# Side-chain replacements in a nanobody against a MazF-family toxin

The target was a MazF-family protein, the toxin component of a bacterial toxin-antitoxin system.

Target sequence: MADFNRYDILVGRVEYADGSGAKNRPAMVIRFDDEIIKVLRITSQYEGKSAAIQQQYFEITDWFKAGLKKPSWIDTVRYYELNKAQIKFTIIGKLSQRDIERFKIFIRERLEQ

Starting nanobody (VHH) sequence: EVKLVESGGGLVQPGGSLRLSCAASGFTISNYKMAWYRQTPGKQRDLVADIQNLDSTNYGDSVKGRFTISRDNTKNTVYLQMNSLKPEDTAVYYCTAENLWLAFFTDNSQSWGQGTQVTVSS

Here is the predicted structure of the unmutated complex.
Amino acid sequence: MADFNRYDILVGRVEYADGSGAKNRPAMVIRFDDEIIKVLRITSQYEGKSAAIQQQYFEITDWFKAGLKKPSWIDTVRYYELNKAQIKFTIIGKLSQRDIERFKIFIRERLEQ
Amino acid sequence: EVKLVESGGGLVQPGGSLRLSCAASGFTISNYKMAWYRQTPGKQRDLVADIQNLDSTNYGDSVKGRFTISRDNTKNTVYLQMNSLKPEDTAVYYCTAENLWLAFFTDNSQSWGQGTQVTVSS
């Protein structure tokens, strides 16, 4: 059983609402309790998105240190709730400290808008 | 003070339609995750639909294709259009709001309305 923390990168088989799940998709933990994990999806598909969506994508500078295989972004358009009892996941890494600090700034700027 | 007021519930025959409204005051819904949950007696509340940034929507499996969540930021109101209603859709429907950006830092950011009854019966 994996103990996970905020900013951990998970990979698992999950059905997301937009039909993007069911394959090993990376996601970052933002909060959790005994039953639910709140996550943000991670994607490598940036260039084909609208400008509005791209502005909600956070670029991970140290993606390889975080356990990702290619340049990746955290999708902050929406968060997802995953049931801990009904998903199988693997922790593959964690956001680097500098990316955590950059992420906090990214979110704080949007909180202030 | 954050306040959510649901309306539009009622009695309807199977196959019918209803549109629920949730009027919000005390905050601007554009920066919030807005959602509809429903609850039958003796059961947990189930997510029906939510709408987040850039009108990104999500639906519970049992209502996909039949229900549509939307919002009108100029009226500060969220809607749930319910089509092809079934007896299984009978429940109290609750509107909820959660500050999307604060959800990254804290719990206890979610507010609930008092609910509106939907009854689907012959």

Residues are numbered sequentially along each chain, without an antibody numbering scheme. The site on the target included a loop from Thr76 to Tyr79, a helix bearing Ala52, Ile53 and Gln56, and a helical stretch from Phe103 to Leu111. It also took in Arg6 and the strand residues Tyr7, Ile30, Arg31, Lys38 and Leu40, mixing nonpolar surface with positive charge.

All structures and binding effects described here were predicted by computation, and none was measured. Each variant was compared with the parent sequence, meaning the best design up to that point.

## N58W

Asn58, in the binder's CDR2, only grazed target Arg78 and was replaced by tryptophan. Predicted affinity rose, and Trp58 entered the parent sequence. The indole ring rested against target Ala17, suggesting that the larger side chain reached nonpolar surface that asparagine could not.

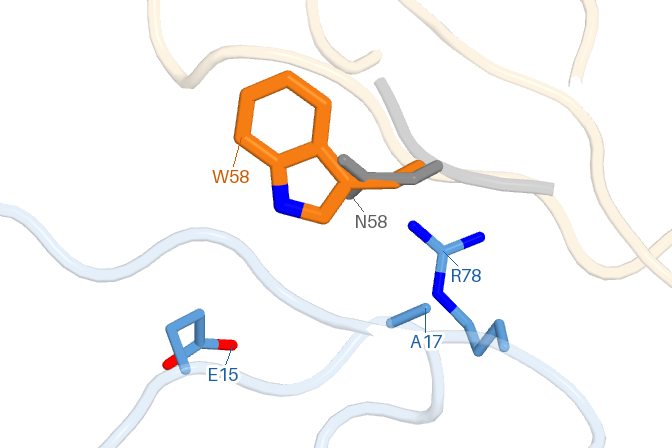
N58W near target Glu15, Ala17 and Arg78, with the old side chain in gray, the new one in orange and target residues in blue. These views use one predicted model apiece and draw its polar contacts as dashes; the discussion ignores those that don't recur across predictions.

## N53F

Phenylalanine replaced CDR2 Asn53, which lay against target Val77 and shared a backbone hydrogen bond with it. Predicted affinity fell, so Asn53 stayed. Phenylalanine preserved both interactions, and the contacts therefore did not explain the loss.

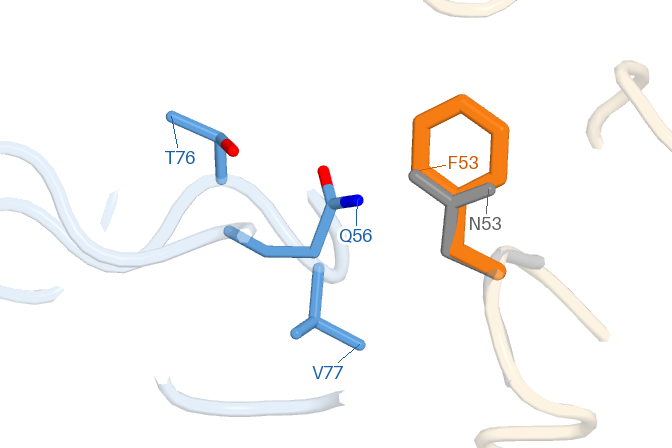
N53F beside target Gln56, Thr76 and Val77.

## A103I

In CDR3, Ala103 made only glancing contact with target Arg31 and Tyr79. Its replacement by isoleucine brought a rise in predicted affinity and was carried forward.

Ile103 packed against target Ile30, Arg31 and Tyr79, and its backbone hydrogen-bonded to Arg6 and Arg31. The branched hydrocarbon probably filled space that a methyl group had left open. Neighboring contacts shifted too: binder Phe104, for example, left target Leu40 and met target Tyr7 and Phe103.

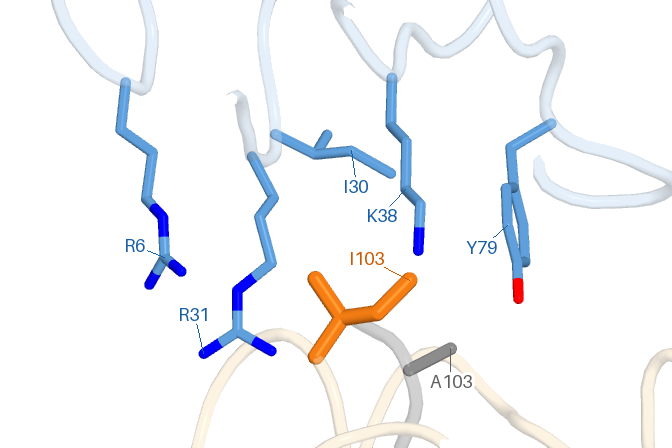
A103I among target Arg6, Ile30, Arg31, Lys38 and Tyr79.

## F104M

CDR3 Phe104, nestled among target Arg6, Tyr7, Ile30 and Phe103, was changed to methionine. Predicted affinity fell, and the parent sequence kept phenylalanine. Methionine touched the same residues and added a backbone hydrogen bond to Arg6, while binder Leu100 lost contact with target Leu111. In this background, a flexible chain may have filled the space less well than a rigid ring.

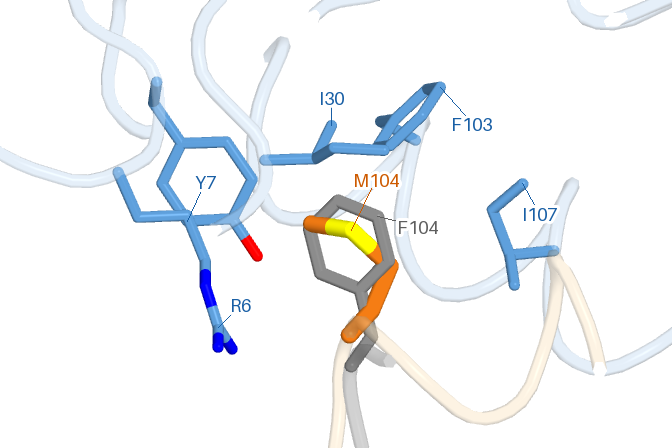
F104M with target Arg6, Tyr7, Ile30, Phe103 and Ile107.

## L54Q

Glutamine took the place of CDR2 Leu54, which had covered target Ala52, Ile53 and Val77. Predicted affinity fell sharply, and leucine was retained. Gln54 reached only Val77, and binder Ser56 lost a hydrogen bond to target Arg78. A polar amide was probably a poor match for this hydrocarbon patch, since burying it costs hydrogen bonds to water.

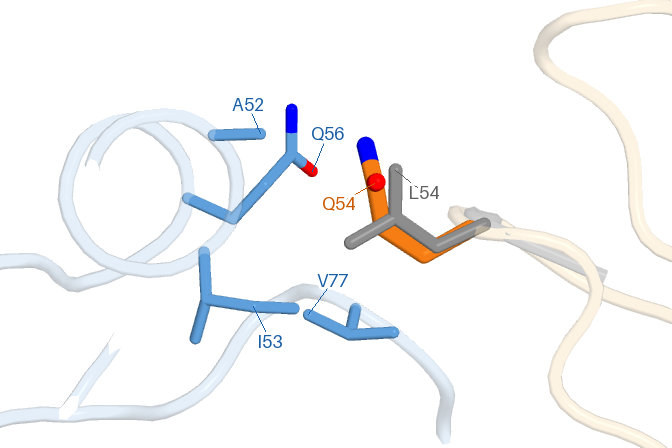
L54Q facing target Ala52, Ile53, Gln56 and Val77.

## K33F and F104M

This variant paired K33F in CDR1 with F104M. Lys33 had lain against target Tyr79 and formed a salt bridge with target Glu81, while Phe104 touched target Arg6, Tyr7, Ile30 and Phe103. Predicted affinity rose, and both replacements joined the parent sequence.

Phe33 packed against Tyr79 without the salt bridge, and Met104 behaved as before. Among other shifts, binder Asn53 gained a hydrogen bond to target Gln56. Because F104M alone had been unfavorable in the same parent sequence, the gain pointed to K33F, whose ring may have suited the tyrosine better than a charged chain did.

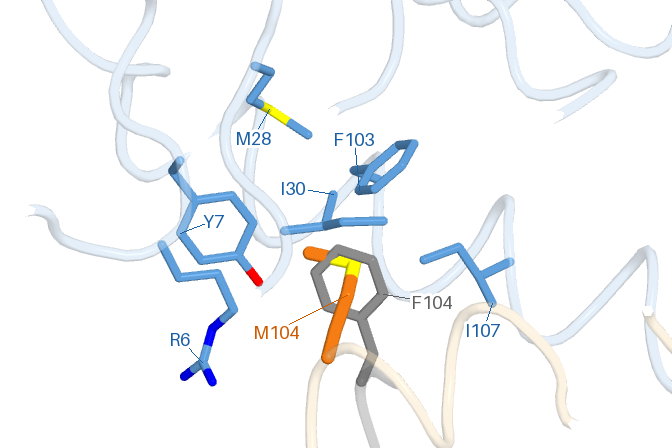
F104M surrounded by target Arg6, Tyr7, Met28, Ile30, Phe103 and Ile107.

## W58N

Binder Trp58, resting on target Ala17, was returned to asparagine. Predicted affinity held about steady, and the parent sequence kept Trp58. Asparagine again only brushed target Arg78. The earlier advantage of tryptophan thus seemed to depend on the surrounding sequence.

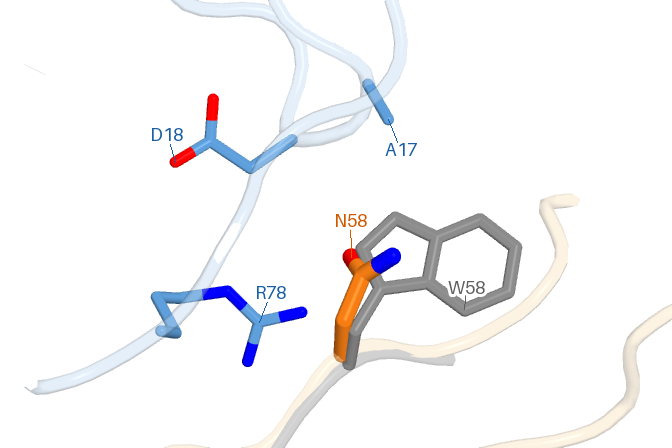
W58N near target Ala17, Asp18 and Arg78.

## S56Y and I103K

Binder Ser56, hydrogen-bonded to target Arg78, became tyrosine, while binder Ile103, in contact with target Ile30, Arg31 and Tyr79, became lysine. Predicted affinity fell steeply, and neither replacement was kept. The complex could not be modelled reliably, leaving the new contacts unknown. A positive charge near target Arg31 and Lys38 was a plausible liability, but this variant did not separate the two replacements.

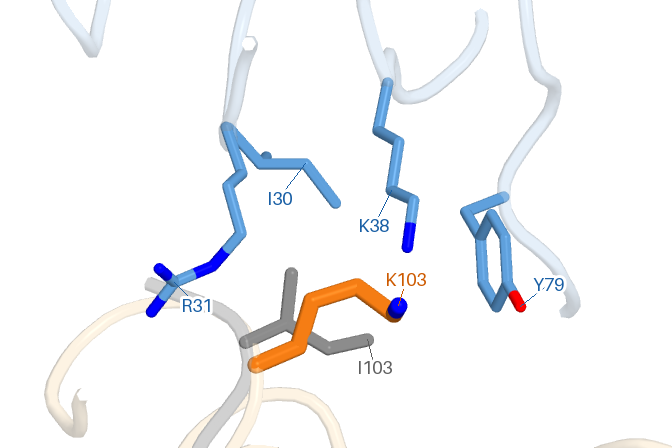
I103K with target Ile30, Arg31, Lys38 and Tyr79.

## S109Y

Ser109 in CDR3 scarcely reached target Arg31. With tyrosine in its place, predicted affinity rose, and the variant became the parent sequence. Tyr109 lay against Arg31, probably because a broad ring could span the gap and offer a flat surface to the long arginine side chain.

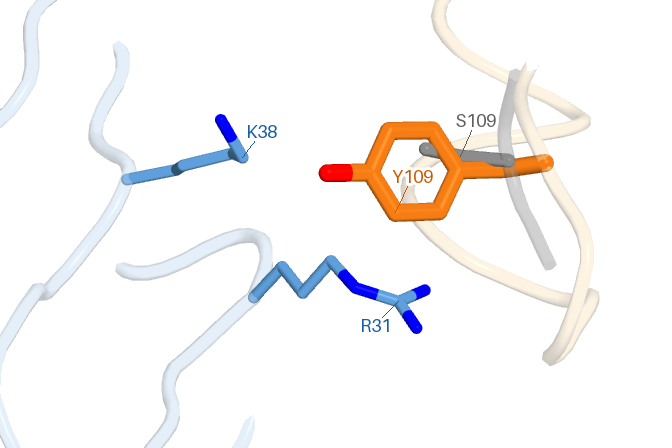
S109Y beside target Arg31 and Lys38.

## F105W

CDR3 Phe105, which touched target Arg6 and Lys104, was enlarged to tryptophan. Predicted affinity was essentially unchanged, so Phe105 remained. Trp105 hydrogen-bonded to target Tyr7 and contacted target Phe103, Lys104 and Ile107, but no longer Arg6. The new interactions may simply have offset what was given up.

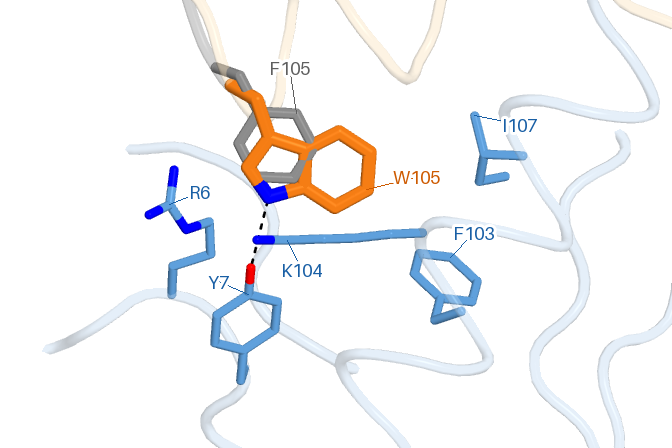
F105W among target Arg6, Tyr7, Phe103, Lys104 and Ile107.

## M104Y

Tyrosine replaced binder Met104, which sat against target Arg6, Tyr7, Ile30 and Phe103 with a backbone hydrogen bond to Arg6. A large fall in predicted affinity followed, and methionine stayed.

Tyr104 preserved those contacts and even hydrogen-bonded to the backbone of target Val29, so the contacts alone gave no explanation. Since phenylalanine had been accommodated here, the hydroxyl was a likelier problem than the ring, perhaps through crowding or the cost of burial.

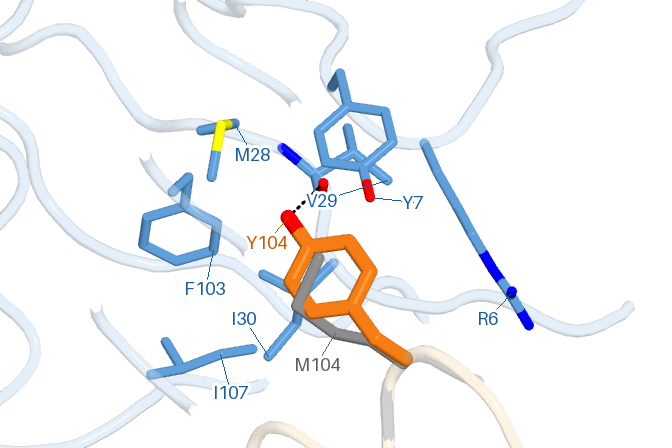
M104Y with target Arg6, Tyr7, Met28, Val29, Ile30, Phe103 and Ile107.

## T106Y

CDR3 Thr106, whose backbone hydrogen-bonded to target Arg31, was changed to tyrosine. Predicted affinity hardly moved, and threonine was retained. Tyr106 made the same bond and added nothing, as would be expected where only the main chain engaged the target.

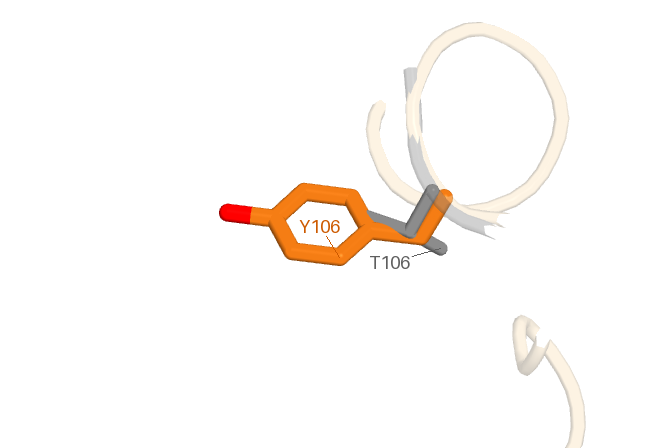
T106Y, with no target residue close enough to be drawn.

## Y109Q

Binder Tyr109, lying against target Arg31, was exchanged for glutamine. Predicted affinity fell, leaving tyrosine in the parent sequence. Gln109 found no lasting contact with the target. Together with the serine result, this suggested that the position benefited from a ring, and that a long polar chain was no substitute.

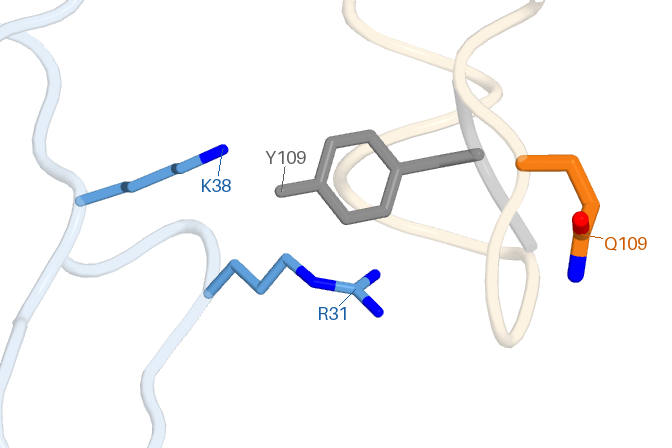
Y109Q near target Arg31 and Lys38.

## S56Y

Here tyrosine alone replaced binder Ser56, which had hydrogen-bonded to target Arg78 through both backbone and side chain. Predicted affinity fell, and serine was kept. Tyr56 leaned on target Val77, apparently too little to repay the lost bonds to Arg78. The fall was smaller than with S56Y and I103K together, hinting that lysine had added its own penalty, although the parent sequences differed.

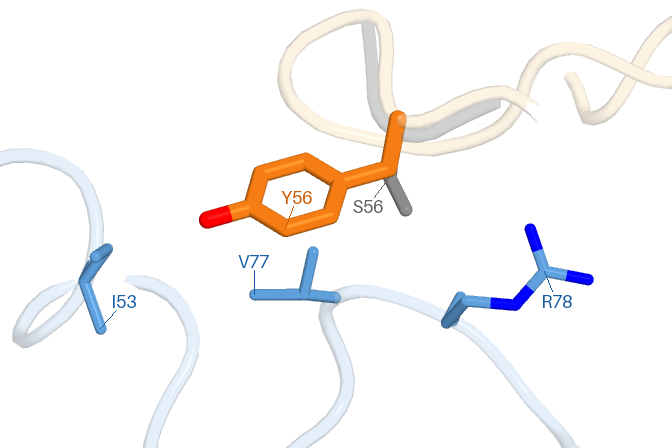
S56Y beside target Ile53, Val77 and Arg78.

## L100I and M104F

In CDR3, Leu100 became isoleucine and Met104 reverted to phenylalanine. Leu100 had touched target Leu40, Thr76 and Ile107, and Met104 had touched target Arg6, Tyr7, Ile30 and Phe103. Predicted affinity fell markedly, and the pair was dropped.

Phe104 kept methionine's contacts, whereas Ile100 only skimmed Leu40. Binder Asn31 also lost its hydrogen bonds to the target backbone at Leu111 and Gln113. Isoleucine branches closer to the main chain than leucine and may have fitted poorly, but L100I was not tested alone.

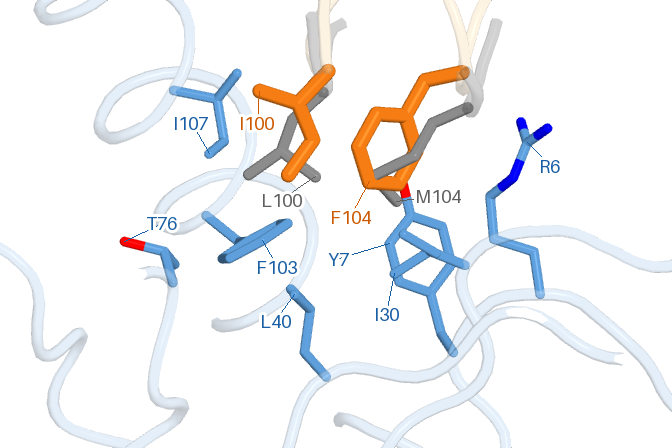
L100I and M104F with target Arg6, Tyr7, Ile30, Leu40, Thr76, Phe103 and Ile107.

## F33R and N99T

Arginine replaced binder Phe33, which rested on target Tyr79, and threonine replaced CDR3 Asn99, which rested on target Leu111. Predicted affinity fell, so the parent sequence stood.

Arg33 still met Tyr79 and formed a salt bridge with target Glu81, but it came close to the like charge of target Lys38. Thr99 left Leu111 and only grazed Tyr79. Charge repulsion, lost packing or both could have outweighed the salt bridge.

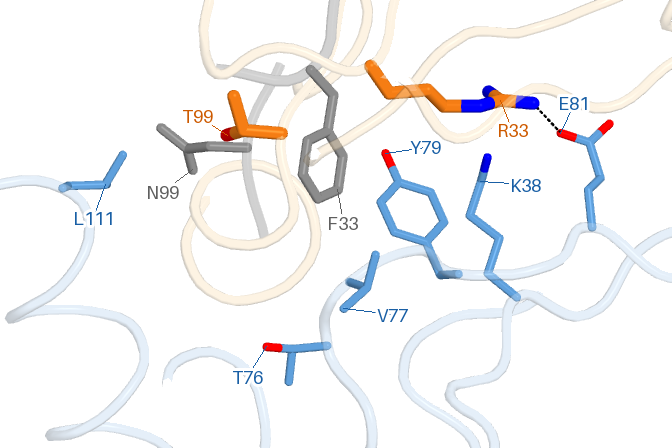
F33R and N99T with target Lys38, Thr76, Val77, Tyr79, Glu81 and Leu111.

## F33M and I103E

Binder Phe33, against target Tyr79, became methionine, and binder Ile103, against target Ile30, Arg31 and Tyr79, became glutamate. The fall in predicted affinity was large, and neither replacement was adopted.

Met33 maintained contact with Tyr79. Glu103 also touched Tyr79 and formed a salt bridge with target Lys38, but no longer packed against Ile30 or Arg31. Placing a carboxylate in a partly nonpolar space may have been costly, though the loss of the Phe33 ring could also have contributed.

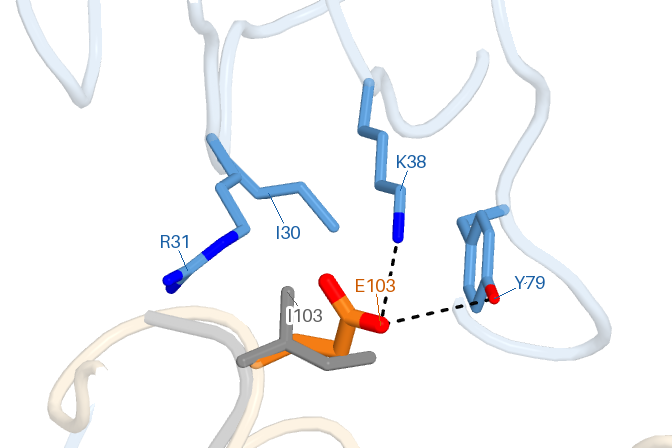
I103E among target Ile30, Arg31, Lys38 and Tyr79.

## L54D and L100P

Aspartate replaced binder Leu54, which covered target Ala52, Ile53, Gln56 and Val77, and proline replaced binder Leu100, which met target Leu40, Thr76 and Ile107. Predicted affinity fell sharply, and both leucines stayed. No dependable model of the complex emerged. A charge on a nonpolar patch and a proline constraining CDR3 were both plausible causes, and their effects could not be separated.

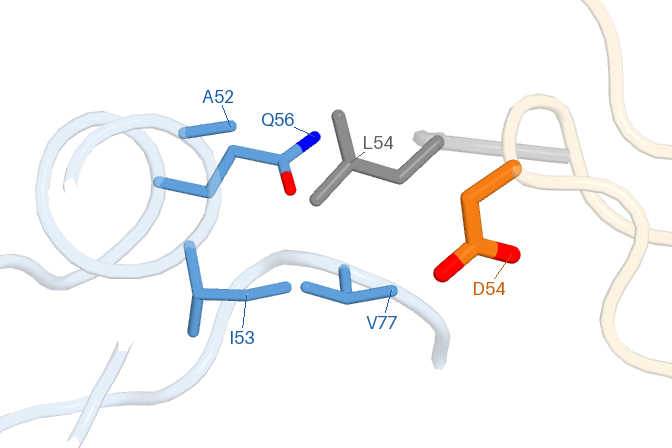
L54D with target Ala52, Ile53, Gln56 and Val77.

## The design carrying K33F, N58W, A103I, F104M and S109Y

The best design overall was the parent sequence established by S109Y, with a predicted affinity far above that of the starting nanobody and a confidently modelled interface.

Final sequence: EVKLVESGGGLVQPGGSLRLSCAASGFTISNYFMAWYRQTPGKQRDLVADIQNLDSTWYGDSVKGRFTISRDNTKNTVYLQMNSLKPEDTAVYYCTAENLWLIMFTDNYQSWGQGTQVTVSS

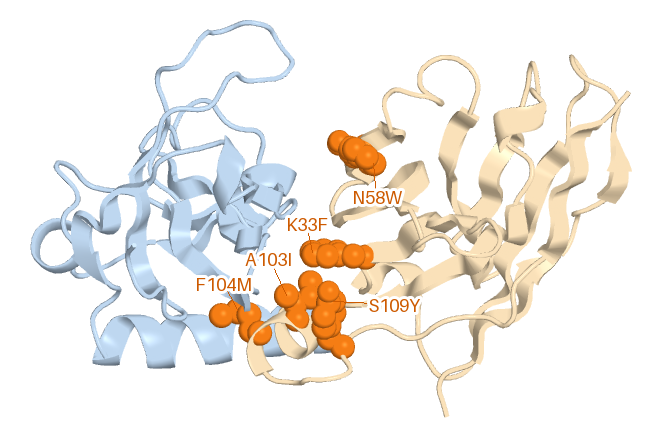
The whole final complex, with the target in pale blue, the binder in pale orange and the side chains that differ from the start as orange spheres.

## What this target wanted from a binder

The predictions favored well-fitted nonpolar side chains at the heart of the interface: binder Leu54 on target Ala52, Ile53 and Val77, binder Ile103 on target Ile30, Arg31 and Tyr79, and probably binder Leu100 on target Leu40 and Ile107. Binder position 104 accepted methionine or phenylalanine, with phenylalanine ahead in the only direct comparison. Aromatic rings were favored at binder position 33, against target Tyr79, and at position 109, against target Arg31.

Along the target loop, the small polar binder residues Asn53 and Ser56 were preferred to the aromatic ones tried. Binder Asp50 formed a salt bridge with target Arg78 but was never varied. Binder positions 105 and 106, and in the later background 58, tolerated the alternatives tested.

The predictions argued against a polar residue at binder position 54 and tyrosine at 104. Less certainly, because the replacements came in pairs, they disfavored charge at 103, arginine at 33, and isoleucine or proline at 100. An added hydrogen bond or salt bridge did not by itself ensure higher predicted affinity, particularly when nonpolar packing was lost with it.